The target is the bacterial acyl-CoA thioester hydrolase YbgC: MLKHKTNIRVRYADTDQMHYAYYGKYPEYFEVGRTDMMRELNLTYKTIEENGFMMPVHSIYINYKNPAFYDELLEVESLVGKLPEVKVHIDHKIISAERNVLICEGYVDLVFVNRETKKVCRPPEFFLKVIRPFFNKDK

The starting design is a 70-residue minibinder: MRKVVPVPIAEHLEDFLRGDTREVYRLIEREMREALKAFTEEEKKALIVRIDFSLLPLAIVIIPVREGEH

Structure prediction before any mutation:
Amino acid sequence: MLKHKTNIRVRYADTDQMHYAYYGKYPEYFEVGRTDMMRELNLTYKTIEENGFMMPVHSIYINYKNPAFYDELLEVESLVGKLPEVKVHIDHKIISAERNVLICEGYVDLVFVNRETKKVCRPPEFFLKVIRPFFNKDK
Amino acid sequence: MRKVVPVPIAEHLEDFLRGDTREVYRLIEREMREALKAFTEEEKKALIVRIDFSLLPLAIVIIPVREGEH
Repeated sequence: MLKHKTNIRVRYADTDQMHYAYYGKYPEYFEVGRTDMMRELNLTYKTIEENGFMMPVHSIYINYKNPAFYDELLEVESLVGKLPEVKVHIDHKIISAERNVLICEGYVDLVFVNRETKKVCRPPEFFLKVIRPFFNKDK
Repeated sequence: MRKVVPVPIAEHLEDFLRGDTREVYRLIEREMREALKAFTEEEKKALIVRIDFSLLPLAIVIIPVREGEH
């Protein structure tokens, strides 16, 4: 499996008058986590575009459990549990390292789009070649 | 009770598809902040949010889940 952890500090600008992060910020926190994971693999949006593709978000699911507070240190976990076939499914958890509690969990589904045709396509080989080693223990 | 919140993202769709999510996420944040005013603090402890970017207009679905039900 492909797994990554990213630390985020809840900034004052992220919070409301009650000093906890707006629930609407969490898609952005997920994005930071998956972007950091992809950067470590040299699969940035820039690299994907240079190969003739785009990888937009198709859908997001978030199950909110506990608020995150101003200046709290969060761990954003990103997990690709299986080799993608059409959708790139990334499970996320956000955990407070300071309080040792689950803030939220969910997933993001992304799809590849061919940049010239503008049509959804399967993950291209340049992408699969990089991530396949994390899943293919049998071959 | 679930709440369905339309988000007009048409002006930013091309940037969003290219990976520039800033304006779309700002719109989502704004609309969620307004929509969550209809929920109690207890309901907010266990919310499910679904966002499907394949739909036009974009819709955010917010579903309160009772925390004490186990």

The site is a strand edge with a helix beside it. Binder residues Leu47, Val49, Ile51 and Phe53 make backbone hydrogen bonds with the target's Tyr64, Ile62, Ile60 and His58, respectively, extending its sheet. The binder's second helix lies against the target helix that carries Tyr23, Gly24, Lys25, Pro27, Glu28 and Glu31. All structures and binding effects here are computed, and none has been tested by experiment.

## Design 1: K45I and R50F

Once K45I and R50F are made, the binder is predicted to grip far more loosely than the starting design, and it finds no reliable pose. Originally, its strand residue Arg50 lies against target Tyr61, while its Lys45, on the third helix, grazes target Tyr64 and Lys65. Trading flexible, charged side chains for hydrophobic ones may suit these positions poorly, though either edit could be responsible.

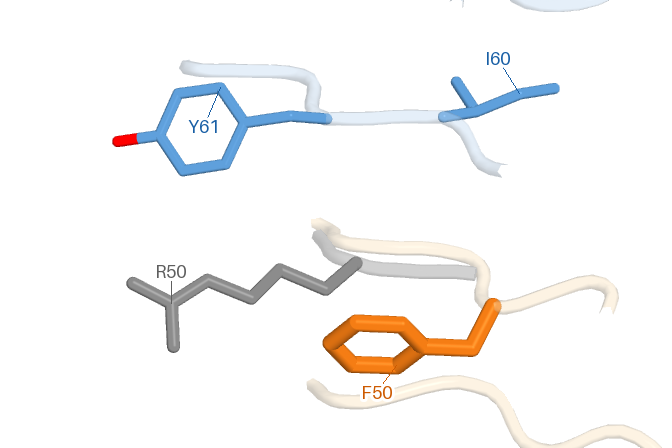
R50F laid onto the earlier pose near target Ile60 and Tyr61, with the old side chain gray, the new one orange and target residues blue. Throughout, dashed lines are the polar contacts of just the one model drawn; some don't hold up in repeat predictions, and the text doesn't count them.

## Design 2: L47W and I48Y

With L47W and I48Y, predicted affinity declines steeply from the start, and no convincing complex forms. Both edits fall on the binder's pairing strand, where Leu47 fits against target Tyr23 and Tyr64, and Ile48 against target Tyr61 and Asn63. Large rings here may crowd the strands apart.

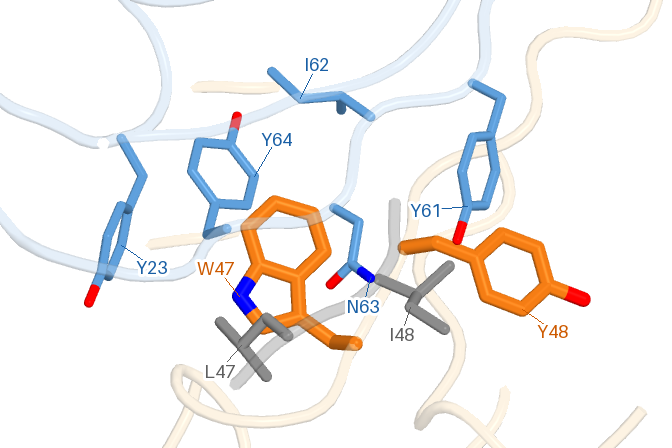
L47W and I48Y beside target Tyr23, Tyr61, Asn63 and Tyr64.

## Design 3: M32L and F53Y

Given M32L and F53Y, affinity will probably fall far below that of the start, and the binder's placement becomes uncertain. Its Met32 normally rests on target Tyr23 and Gly24, and its loop residue Phe53 on target Val57, His58 and Ile60. Both substitutions look conservative, but a snug site may have no room for a branch or an added hydroxyl.

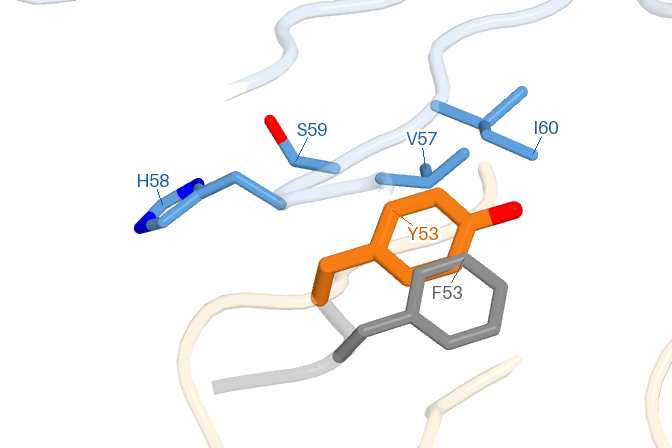
F53Y laid onto the earlier pose, with target Val57, His58 and Ile60.

## Design 4: D20N and E29D

In this binder, D20N and E29D greatly boost predicted binding. On its second helix, Glu29 simply leans on target Gly24 and Lys25, whereas the shorter Asp29 keeps the glycine contact and forms a salt bridge with the lysine. That may explain the gain, which comes even as binder Leu47 loses its packing against target Tyr64. Binder loop position 20 makes no lasting contact but could contribute indirectly. Both edits are carried forward.

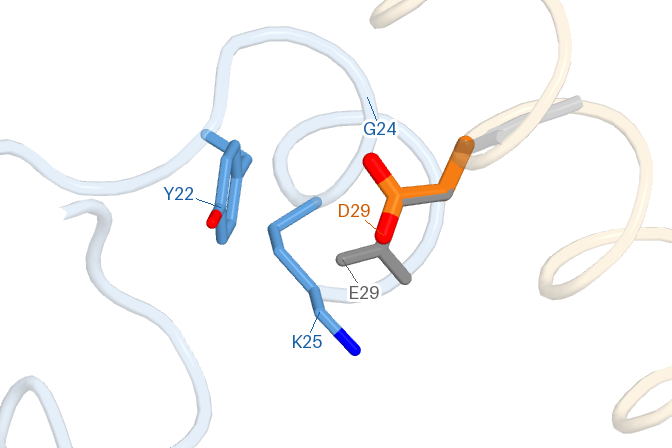
E29D with target Tyr22, Gly24 and Lys25.

## Design 5: L47M and F53K

Once L47M and F53K are in place, the binder is expected to hold much more loosely than the best design so far. Its Met47 keeps the leucine's contacts and adds packing against target Tyr64. Its Lys53 retains the backbone bond to target His58 but gives up the ring's packing there and on Val57 and Ile60. Uncovering that largely hydrophobic patch seems the likelier cost, although binder Arg50 also leaves target Tyr61.

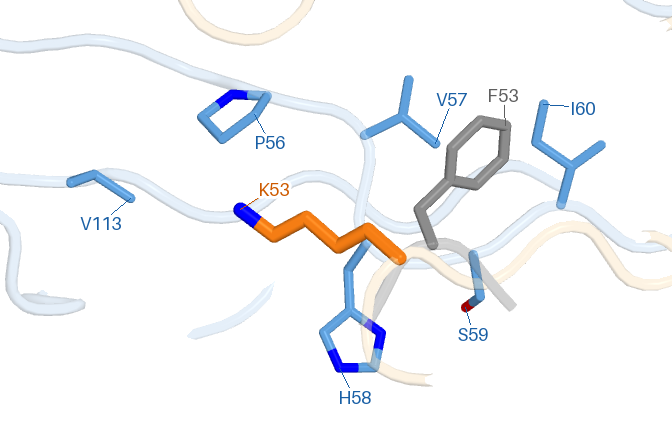
F53K beside the target stretch from Pro56 to Ile60.

## Design 6: Y25F and V65I

For Y25F and V65I, the affinity prediction is an improvement over the best design so far. Binder Tyr25, on the second helix, lies across target Pro27, Glu28 and Glu31 and hydrogen-bonds to Arg34. Phenylalanine loses that bond, keeps the packing and also reaches target Ile60, while binder Leu47 settles back against target Tyr64. Binder position 65, on the third strand, stays off the target. The gain could come from closer seating or from packing within the binder, and both edits are kept.

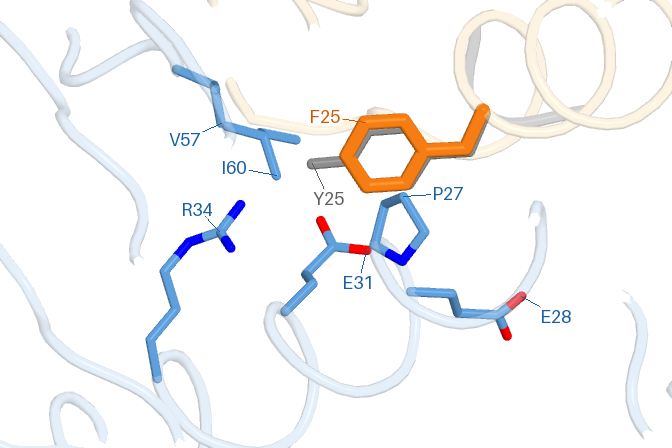
Y25F among target Pro27, Glu28, Glu31, Arg34 and Ile60.

## Design 7: A46T and E67K

With A46T and E67K, affinity will probably decrease from the best design so far. Binder position 46, on the third helix, only brushes target Tyr64 as either residue, and loop position 67 has no regular partner on the target. The contacts do not explain the loss.

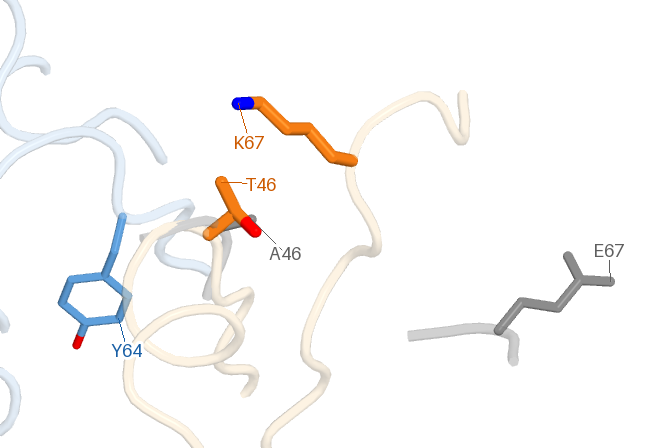
A46T and E67K, with target Tyr64.

## Design 8: F25Y and V49S

Here F25Y and V49S sharply reduce modelled binding and leave no dependable pose. Binder Val49 pairs with the backbone of target Ile62 and sets its side chain against Tyr64. A small polar serine would offer less packing and favors strands less. Since earlier designs dock with tyrosine at binder position 25, V49S is the stronger suspect.

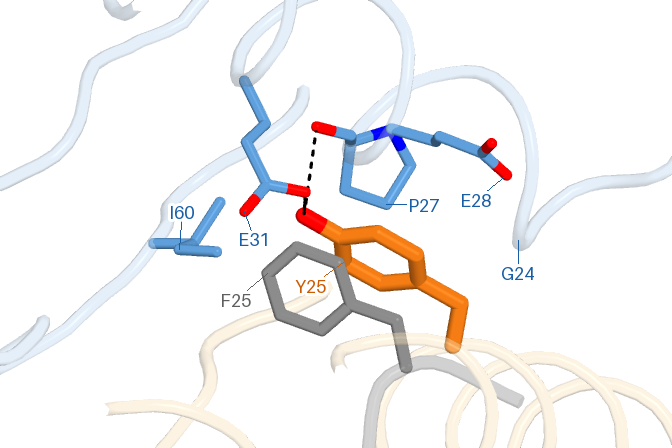
F25Y near target Pro27, Glu28, Glu31 and Ile60.

## Design 9: A46T and L58Q

After A46T and L58Q, the computed grip is far looser than that of the best design so far. Binder position 46 loses its faint touch on target Tyr64, and binder Lys44 loses its backbone hydrogen bond to target Tyr23, though some packing appears elsewhere. Binder position 58 does not engage the target in either form, so glutamine may instead unsettle the binder's own third strand.

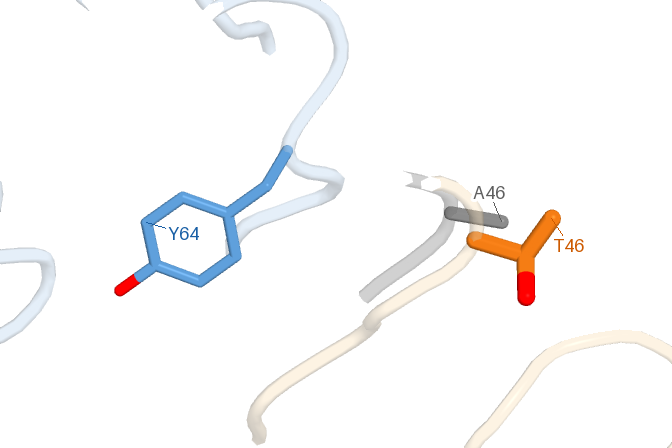
A46T beside target Tyr64.

## Design 10: E14W and I48T

The prediction for E14W and I48T is a large decline in affinity. Trp14, on the binder's first helix, gains contact with target Met54 and Lys118. On the pairing strand, however, Thr48 keeps target Tyr61 but loses Asn63, and binder Leu47 stops packing against target Tyr64. Binder Arg33 also comes near the like-charged target Lys25. Poorer strand packing and repulsion plausibly outweigh whatever the tryptophan adds.

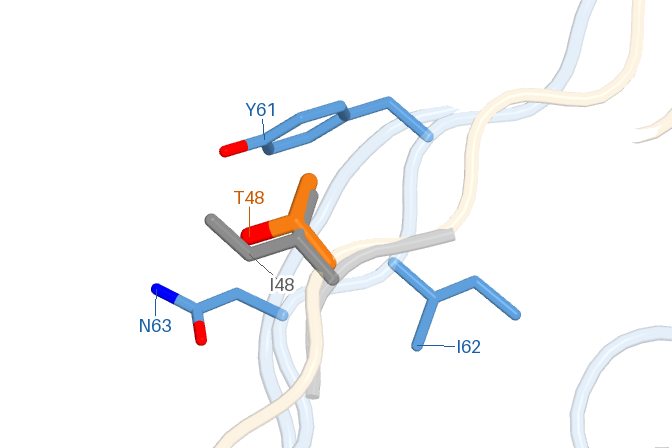
I48T with target Tyr61, Ile62 and Asn63.

## Design 11: L36F and F53T

If L36F and F53T are introduced, affinity will probably drop a long way. Phe36, on the binder's second helix, meets target Tyr23 as leucine does. Binder Thr53 adds a hydrogen bond to the backbone of target His58 but no longer reaches Val57 or Ile60, and binder Lys44 loses its bond to target Tyr23. An extra polar bond appears to be a poor exchange for the ring's hydrophobic cover.

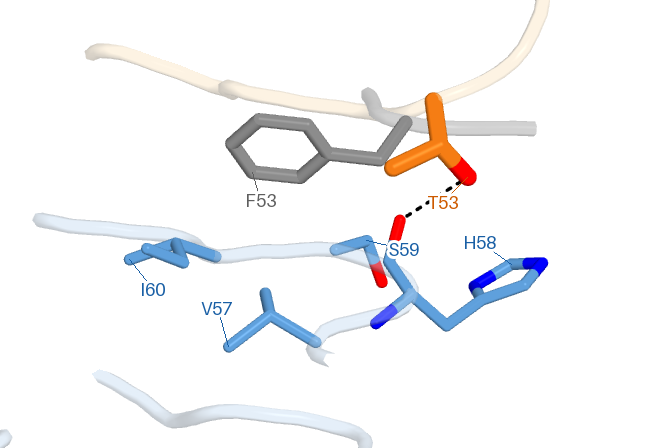
F53T against target Val57, His58 and Ile60.

## Design 12: D29L and S54G

Together, D29L and S54G greatly reduce predicted binding. In the best design so far, binder Asp29 now contacts only target Gly24, so its salt bridge is not a constant feature. Leucine spreads onto target Tyr22 and Lys25, but binder Phe25 loses target Ile60 and binder Arg18 approaches target Arg115. Binder Gly54 skims target His58 as serine does, yet may slacken the loop carrying Phe53. Either edit could be the cause.

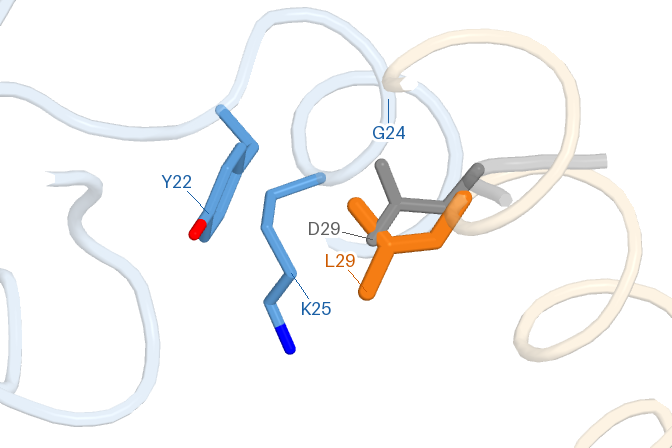
D29L with target Tyr22, Gly24 and Lys25.

## Design 13: E14L and K45Y

Once it carries E14L and K45Y, the binder is expected to grip far more weakly, with no well-defined placement. Its Glu14 has no stable target contact, and its Lys45 only grazes target Tyr64 and Lys65, so lost contacts hardly account for this. As in design 1, replacing Lys45 accompanies a large loss, but neither design isolates it.

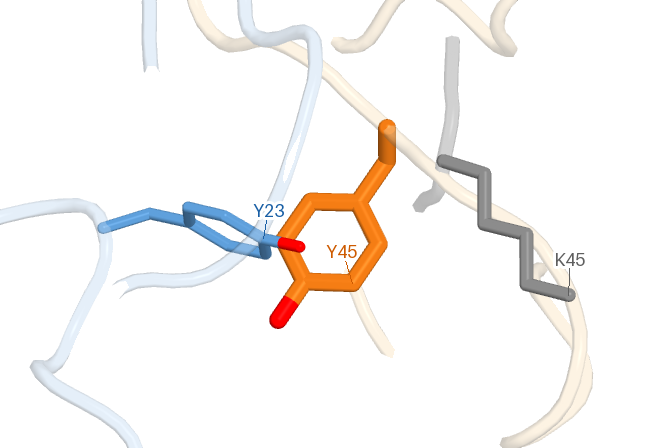
K45Y laid onto the earlier pose, near target Tyr23.

## Design 14: P64E and H70R

With P64E and H70R, computed affinity improves on the best design so far. Neither binder position, 64 in the third strand or 70 at the tail, holds the target before or after, and binder Lys44 loses its backbone bond to target Tyr23. The contacts leave the gain unexplained, though replacing proline restores a backbone amide hydrogen and might regularize the strand. Both edits are carried forward.

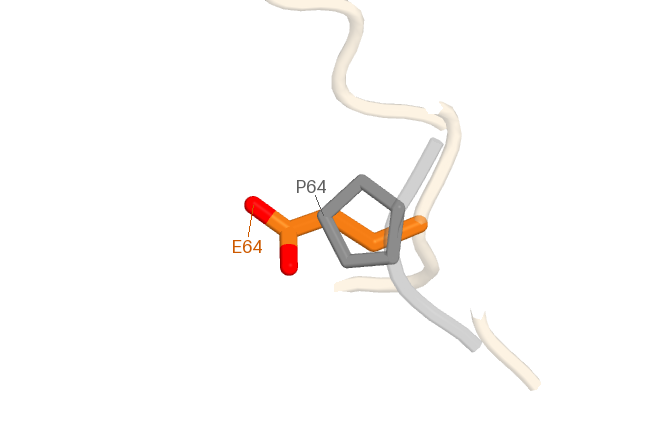
P64E, with no target residue close enough to be drawn.

## Design 15: F53H and R66W

Given F53H and R66W, affinity will probably decrease sharply. Binder His53 stays on target His58 but lets go of Val57 and Ile60, suggesting that a smaller, polar ring cannot stand in for phenylalanine. In the best design so far, the binder's loop residue Arg66 hydrogen-bonds to target Asn63 and the backbone of Tyr64, close to Lys65. Tryptophan keeps none of this.

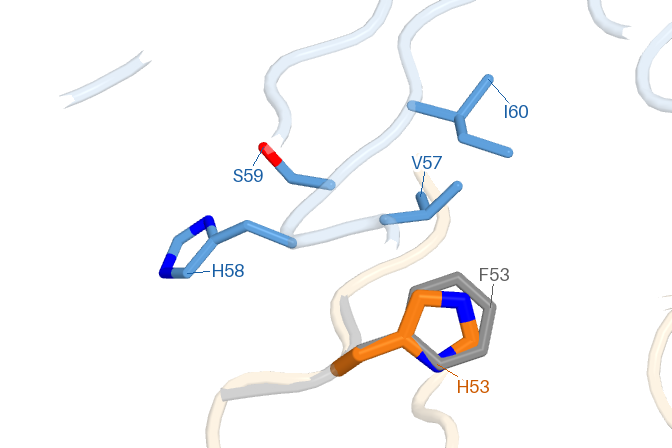
F53H beside target Val57, His58 and Ile60.

## Design 16: D52H and R66S

In this binder, D52H and R66S leave predicted binding essentially unaltered, and neither is kept. On the pairing strand, His52 rests on target His58, which aspartate scarcely reaches. Binder Ser66 sheds the arginine's hydrogen bonds, but also its likely repulsion from target Lys65. Gains and losses may cancel. That Arg66 can be spared here points to F53H as the main cost in design 15.

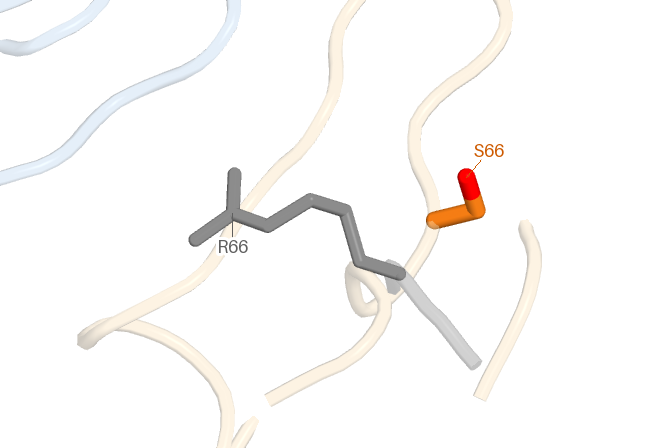
R66S, with the old binder laid onto the new pose and no target residue near enough to draw.

## Design 17: F25Y and I62V

Once F25Y and I62V are made, the binder is predicted to grip about as tightly as the best design so far, which stays in place. Its Tyr25 covers target Pro27, Glu28, Glu31 and Ile60 just as phenylalanine does, and its third-strand position 62 stays clear of the target. The hydroxyl seems to matter little, which further implicates V49S in design 8 and cautions against crediting Y25F alone in design 6.

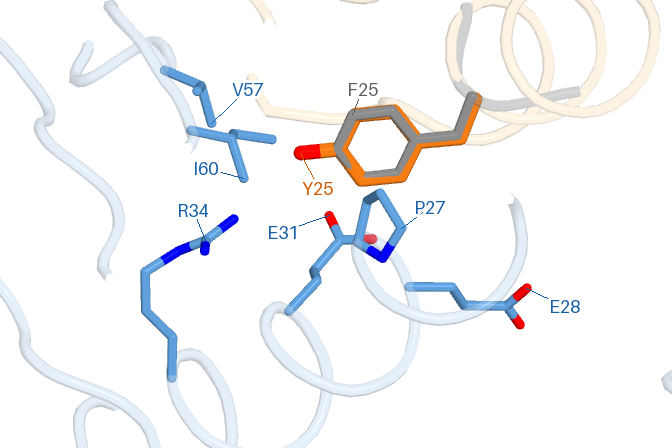
F25Y among target Pro27, Glu28, Glu31, Arg34 and Ile60.

## The final design

The best overall is design 14, which carries D20N, Y25F, E29D, P64E, V65I and H70R: MRKVVPVPIAEHLEDFLRGNTREVFRLIDREMREALKAFTEEEKKALIVRIDFSLLPLAIVIIEIREGER

It is predicted to bind far better than the start, and its interface is modelled with confidence.

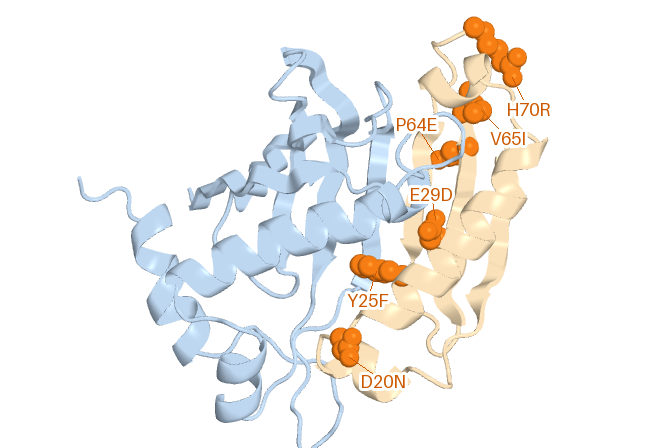
The final complex, with the target pale blue, the binder pale orange and the side chains that differ from the start as orange spheres.

## What YbgC wants from a binder

The predictions favor a strand that pairs with the target's edge from His58 to Tyr64, with medium-sized aliphatic side chains at binder positions 47, 48, 49 and 51 and arginine retained at 50. Just beyond it, they favor Phe53 covering target Val57 and Ile60. Every design replacing that ring fares far worse, although each carries a second edit.

On the binder's second helix, the favored pattern is phenylalanine or tyrosine at 25 over target Pro27, a short acidic residue at 29 beside target Gly24 and Lys25, and Met32 and Leu36 against target Tyr23. Positions outside the interface also appear to count, as Glu64 and Arg70 together suggest.

The models argue against bulky rings or small polar residues at binder positions 47 to 49, polar replacements for Phe53, and hydrophobic replacements for Lys45, with the caveat that these edits all come in pairs. Added contact alone, as with binder Trp14 or Leu29, is no assurance of better predicted binding.